The target is a carbonic anhydrase from the FCB group, possibly a single domain of it.

Target sequence: MIQAGTVVQSNVEPYHHFIALTSPNAADEVLFVTCSDARHFPFEPVRLHEGDHPFVVKETALVLKRTRRVAVAKIASNIPLHFARRTPLDAAVLQRLQAEAKASGRLPPAWIDDLP

Starting nanobody, numbered sequentially along the chain: QVQLQESGGGLVQPGGSLRLSCAASGLTDSILIMGWFRQAPGKEREFVAMIRWARGSTDYADSVKGRFTISRDNGKNTVYLQMDSLKPEDTAVYYCAAVERLRGSRDPFDFRLSWGQGTQVTVSS

The two are predicted to dock like this:
């Protein structure tokens, strides 16, 4: 089941991690966010740090400018061949990321409504 | 788009072996991953094994680890599933699948998942 805090990793180089930032909306879509080395995105304000999740071994940016609103079925149909499921985010980490993404001003207003 | 053709299915006794093949044709230079799924009667399609094209790393469903081996032929676009120590529970239609890169994008959803038509494996006394 794809819900807020779901983490997947691509099986295609460069093996990026992705996070479902929201639970499915009425259209059965989530906000799907790319995670990347923060050194490559110095102006992205929302970050993960070592200890936030096992995949985070260095400062990691949520690349909000690449966020997509994606159907749950499209994500789910690609598990496990394209996407490997990983341990979900802890609730406290998820809530922080959601709050920071909302406050960032980096997401379209229509997508802010999907955030708690 | 690639086309996938499975072969090698059949009837085998418990404890026996089979080797499945899946030949990919078409625009095969776009292949990133190939794998095997299976579907038993009345059950959902489940993952069996995959091989990543770039470096050849593999993953398996827990139910087949140690018994099944996925491999590929160098210089050919063919993957194999060696199935040893077969059990009646392995009875299913086995499907080959491939993930291809779609041209001109770095979007993680600009890829295509393609399926073969399936090959029947029956493990019965």
């Amino acid at each position: 089941m794809i819900q807020a805090g779901t983490v997947v990793q691509s099986n295609v180089e460069p093996y990026h991690h992705f996070i479902a930032l929201t639970s499915p909306n009425a259209a059965d879509e989530v906000l799907f966010v790319t995670c990347s080395d923060a050194r490559h995105f110095p102006f992205e304000p929302v970050r993960l740090h070592e200890g936030d999740h096992p995949f985070v071994v260095k400062e990691t940016a949520l690349v909000l400018k690449r966020t997509r609103r994606v159907a749950v079925a499209k994500i789910a149909s690609n598990i496990p061949l394209h996407f490997a499921r990983r341990t979900p985010l802890d609730a406290a980490v998820l809530q922080r990321l959601q709050a920071e993404a909302k406050a960032s001003g980096r997401l379209p207003p229509a997508w802010i409504d999907d955030l708690p | 788009q690639v086309q996938l053709q499975e072969s090698g299915g059949g009837l085998v006794q418990p404890g026996g072996s089979l080797r499945l093949s899946c030949a990919a044709s078409g625009l095969t230079d776009s292949i990133l991953i190939m794998g095997w799924f299976r579907q038993a009667p009345g059950k959902e399609r489940e993952f069996v094994a995959m091989i990543r094209w770039a470096r050849g790393s593999t993953d398996y469903a827990d139910s087949v680890k140690g018994r099944f081996t996925i491999s590929r032929d160098n210089g050919k676009n063919t993957v194999y599933l060696q199935m040893d120590s077969l059990k009646p529970e392995d009875t299913a239609v086995y499907y080959c699948a491939a993930v291809e890169r779609l041209r001109g994008s770095r979007d993680p959803f600009d890829f295509r998942l393609s399926w073969g038509q399936g090959t029947q494996v029956t493990v019965s006394s």

All structures and effects described here come from computation, and none was measured by experiment.

Problem: What does the nanobody mutation V to T at position 99, in CDR3, do?

Solution: Predicted binding is stronger, and the variant becomes the parent sequence. V99 packs against the target's loop residues L81 and H82. Threonine keeps both contacts and adds a hydrogen bond to H82. It is about the size of valine but carries a hydroxyl, which probably suits the polar histidine ring.

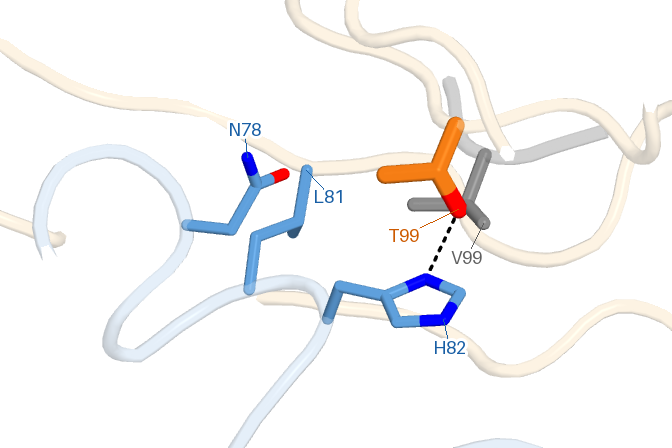
V to T at position 99 near target N78, L81 and H82, with the old side chain gray, the new one orange and the target's residues blue. Dashes in these pictures mark polar contacts in a single prediction; a bond that most other predictions lack is treated as absent in the text.

Problem: How does the parent sequence respond to F to M at position 109 and F to Q at position 111, both in CDR3?

Solution: The calculation disfavors the pair, and it is dropped. M109 gives up contacts with target F18, V70 and I75. F111 rests on target K74, N78, H82 and F83, whereas Q111 retains only H82. The binder's T99 also loses H82. Thinner packing is a plausible cause, though neither mutation is tested alone.

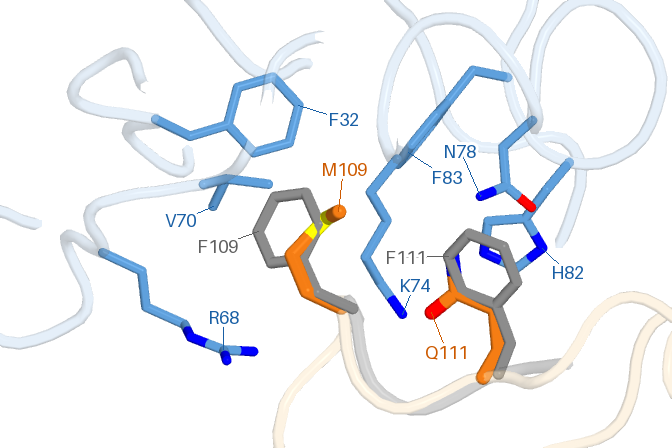
F to M at position 109 and F to Q at position 111, with target F32, R68, V70, K74, N78, H82 and F83.

Problem: What follows from T to V at position 99 with P to I at position 108, in CDR3?

Solution: Predicted binding is much weaker, so the parent sequence stays. I108 touches target F18 as proline did, but V99 loses H82, and the binder's F111 lets go of target K74 and N78. Undoing the first mutation probably explains some of the loss, while the isoleucine's share is unknown.

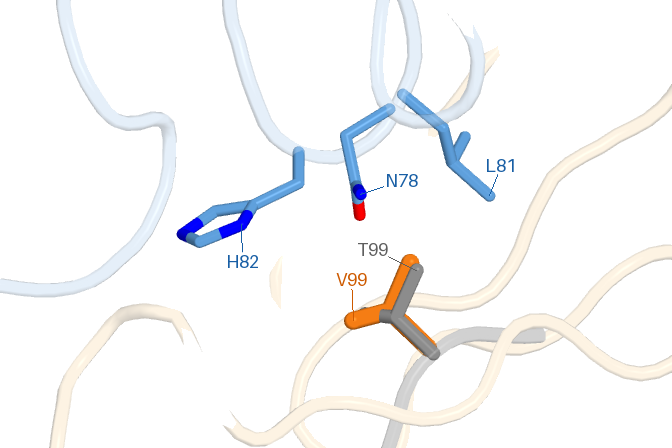
T to V at position 99, with target N78, L81 and H82.

Problem: Does R to K at position 55, in CDR2, matter?

Solution: By the model, this variant is less likely to bind, and arginine is kept. Both residues pack against target E13 and form a salt bridge with it, so the contacts do not explain the difference. Arginine's broader charged group may pair better with the carboxylate.

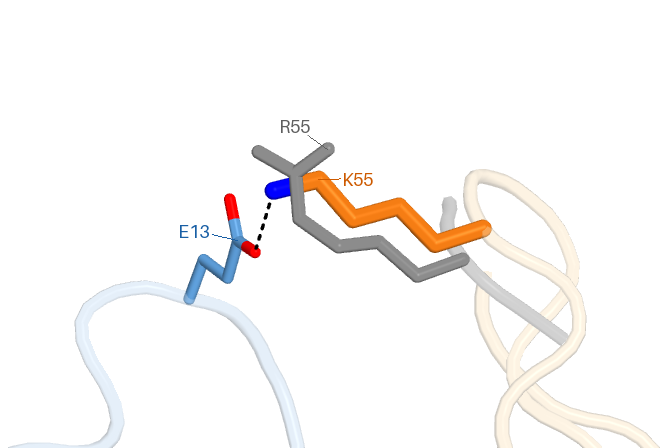
R to K at position 55, with target E13.

Problem: What is the effect of A to I at position 97, at the base of CDR3?

Solution: The mutation is disfavored by the calculation and is not kept. Alanine only grazes target L81, while isoleucine packs against it. However, the binder's T99 loses its packing and hydrogen bond with target H82, which instead bonds to the backbone of binder P108. The extra bulk may displace a more useful contact.

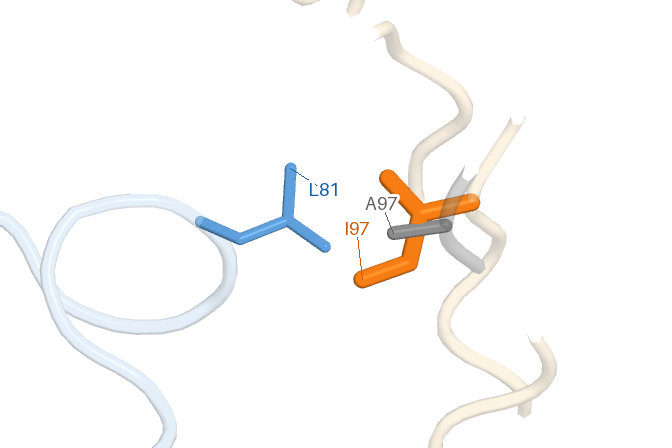
A to I at position 97, with target L81.

Problem: How do L to E at position 32, in CDR1, and R to N at position 52, in CDR2, fare together?

Solution: The variant is far less likely to bind, by the model, and is set aside. E32 still touches target V12, but puts a charge against a nonpolar side chain. R52 packs on target N11 and hydrogen bonds to both its side chain and backbone, while the shorter N52 keeps only the backbone bond. The binder's R55 also loses its salt bridge to target E13. Either mutation could be responsible.

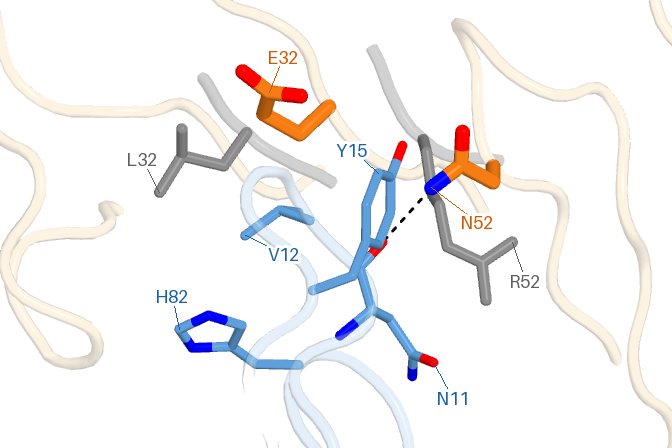
L to E at position 32 and R to N at position 52, with target N11, V12, Y15 and H82.

Problem: What about L to F at position 32 alone?

Solution: The calculation strongly disfavors it, and leucine stays. Phenylalanine contacts target V12 just as leucine does. Elsewhere, the binder's T99 loses target H82, and its F109 trades target F18 for K74. The larger ring may shift how the nanobody sits, though the local contact offers no explanation.

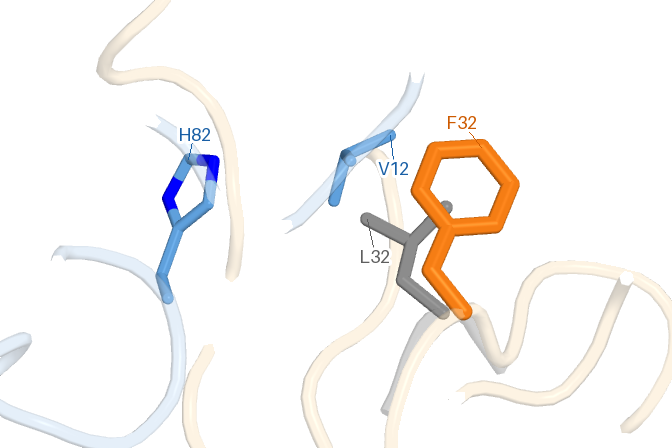
L to F at position 32, with target V12 and H82.

Problem: What happens with L to P at position 102 and P to E at position 108, both in CDR3?

Solution: The model makes this variant more likely to bind, and it becomes the parent sequence. Position 102 has no stable contact with the target before or after. P108 packs on target F18, whereas E108 hydrogen bonds to target H16. That polar partnership may help, but so might a proline stiffening the loop, and the two effects are not separated.

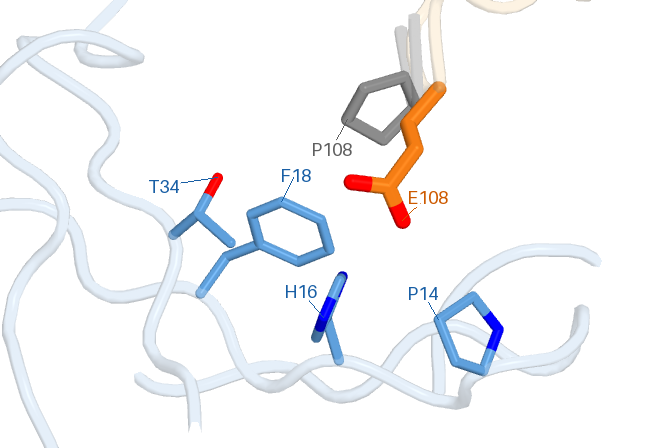
P to E at position 108, with target P14, H16, F18 and T34.

Problem: What comes of R to K at position 55 with E to T at position 108?

Solution: Predicted binding falls sharply, and neither mutation is kept. K55 holds the salt bridge to target E13 but no longer packs against it. The shorter T108 loses the bond to target H16 and only brushes F18 and H82, while the binder's T99 loses H82. Lysine was already disfavored alone, so threonine cannot be assigned the whole loss.

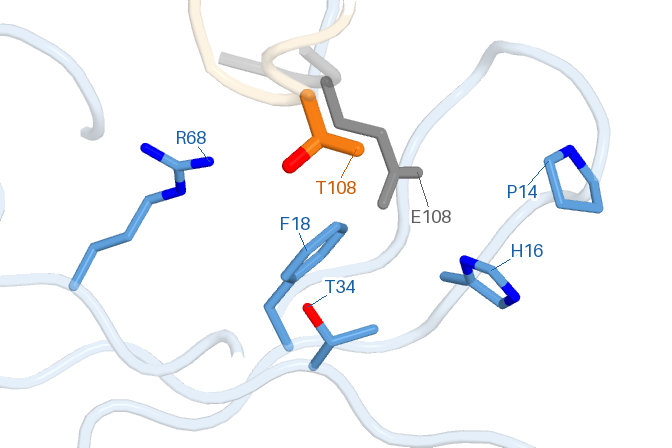
E to T at position 108, with target P14, H16, F18, T34 and R68.

Problem: How does R to K at position 55 fare alongside L to V at position 113, in CDR3?

Solution: This pair is strongly disfavored by the calculation, leaving the parent sequence unchanged. K55 keeps both interactions with target E13. L113 packs against N78 on a target helix, which the shorter valine scarcely reaches, and the hydrogen bond from binder T99 to target H82 disappears. These losses may add to the cost of lysine.

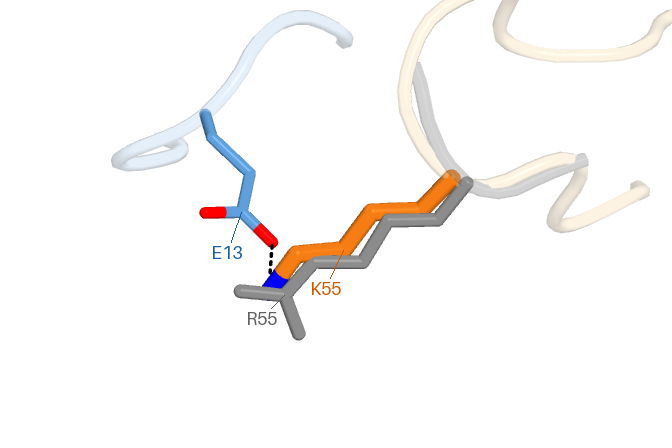
R to K at position 55, with target E13.

Problem: What do E to W at position 100 and F to L at position 109, both in CDR3, do?

Solution: Predicted binding is stronger, and both mutations enter the parent sequence. Neither residue at position 100 touches the target consistently. L109 keeps the packing on target F18, F32 and R68 and the backbone hydrogen bond to K74, but loses V70 and F83. The binder's E108 gains packing on target H16 and F18. Leucine may let its neighbor settle closer, though the tryptophan could also act indirectly.

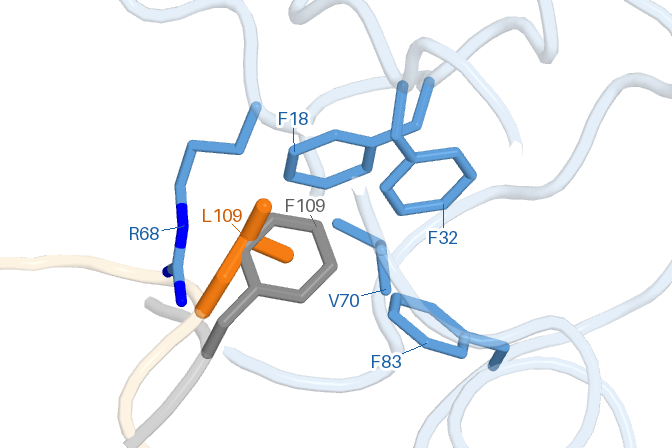
F to L at position 109, with target F18, F32, R68, V70 and F83.

Problem: What is the result of M to L at position 50, in CDR2, with A to Y at position 97?

Solution: By the model, binding is much less likely, and the pair is discarded. M50 packs on target N11 and L81, which leucine barely reaches. Y97 now presses on L81, as do binder L113 and W115, while binder I33 and T99 lose it. As with isoleucine, bulk at position 97 may disturb the fit, although the change at position 50 could contribute too.

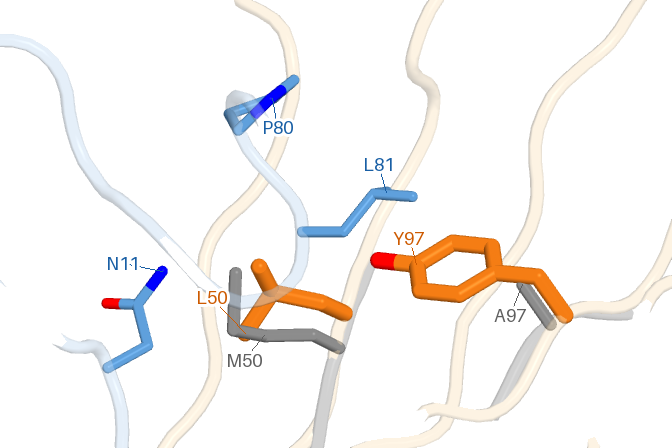
M to L at position 50 and A to Y at position 97, with target N11, P80 and L81.

Problem: What does G to R at position 35, at the end of CDR1, do?

Solution: The calculation strongly disfavors it, and glycine stays. G35 lies just within reach of target L81. With arginine, no reliable bound arrangement emerges, so new contacts cannot be described. A long, charged side chain probably has no room beside that leucine.

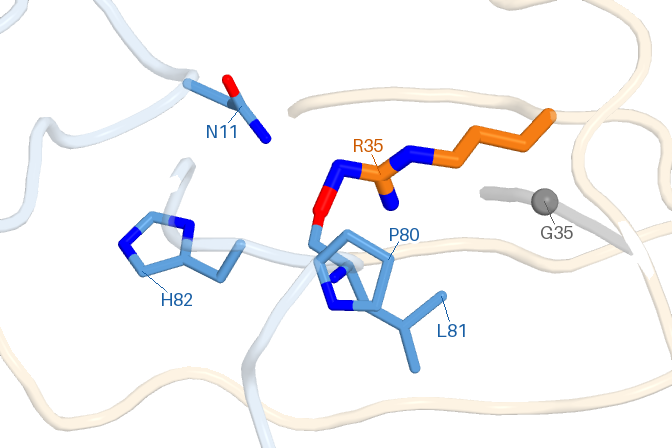
G to R at position 35, with target N11, P80, L81 and H82.

Problem: How does G to E at position 35 fare with L to I at position 109?

Solution: The variant is far less likely to bind, by the model, and is not carried forward. Again the nanobody cannot be placed with confidence. Crowding near target L81 would fit the arginine result, but isoleucine's effect on the contacts with target F18, F32 and R68 is unknown.

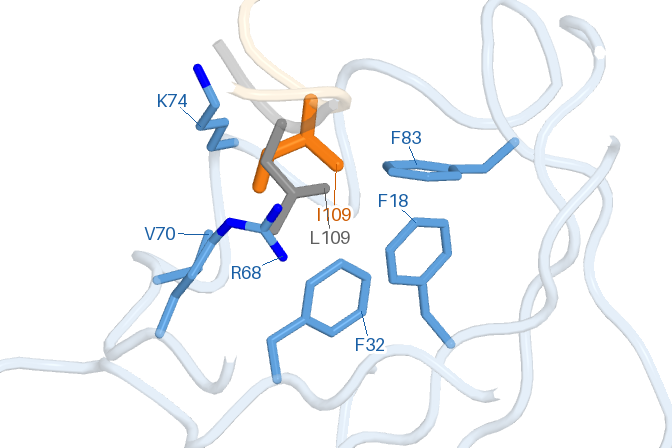
L to I at position 109, with target F18, F32, R68, V70, K74 and F83.

Problem: What follows from G to F at position 35 with L to F at position 109?

Solution: Predicted binding is far weaker, and the parent sequence stands. F109 keeps leucine's contacts and regains target F83. F35 packs on target L81, but binder I33 and M50 lose that residue. Since earlier parent sequences carried F109, the likelier cause is bulk at position 35, even without a charge, though this variant does not isolate it.

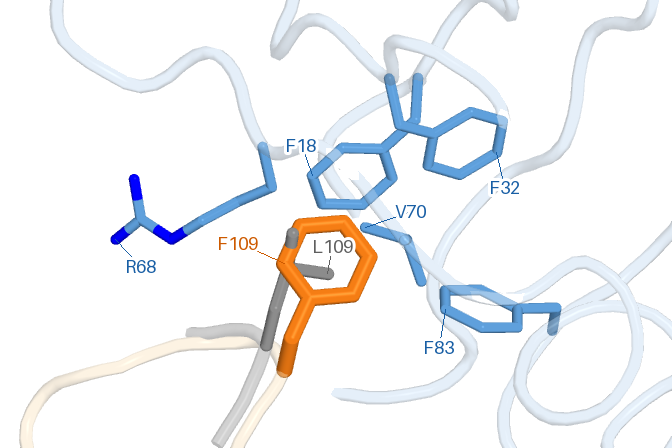
L to F at position 109, with target F18, F32, R68, V70 and F83.

The best design carries T99, W100, P102, E108 and L109. Its modelled interface is confident, and its predicted binding is much stronger than that of the starting nanobody.

Final sequence: QVQLQESGGGLVQPGGSLRLSCAASGLTDSILIMGWFRQAPGKEREFVAMIRWARGSTDYADSVKGRFTISRDNGKNTVYLQMDSLKPEDTAVYYCAATWRPRGSRDELDFRLSWGQGTQVTVSS

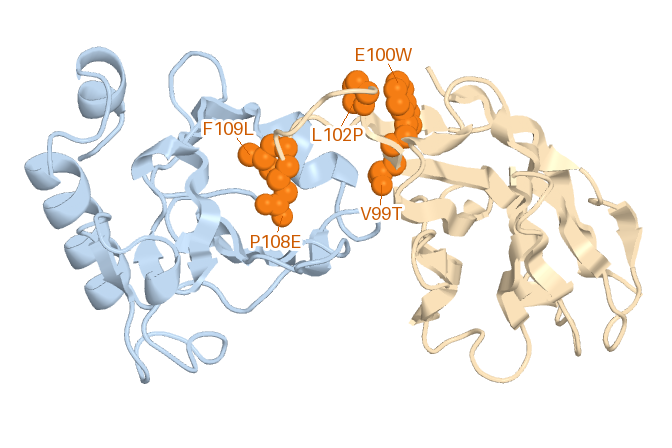
The whole final complex, with the target pale blue, the binder pale orange and the side chains that differ from the start as orange spheres.

Against this target, the predictions favor a nonpolar cradle for its P80 and L81, built from binder I33, F37, F47 and M50, with glycine at position 35 and alanine at 97 apparently leaving room. They favor threonine at position 99, whose hydrogen bond to target H82 is lost in many of the disfavored variants. Along the target's N11, V12 and E13, the preferred binder residues are R52, L32 and R55, respectively.

In CDR3, the favored design pairs D107 with target R68 and E108 with target H16. It places hydrophobic side chains at positions 109, 111 and 113 against the patch formed by target F18, F32, K74, N78, H82 and F83. W100 and P102 accompany predicted gains, but their own roles are unresolved. The calculations argue against bulk at positions 35 and 97, phenylalanine at 32 and lysine at 55. An added contact is not enough when it costs an existing one that matters more.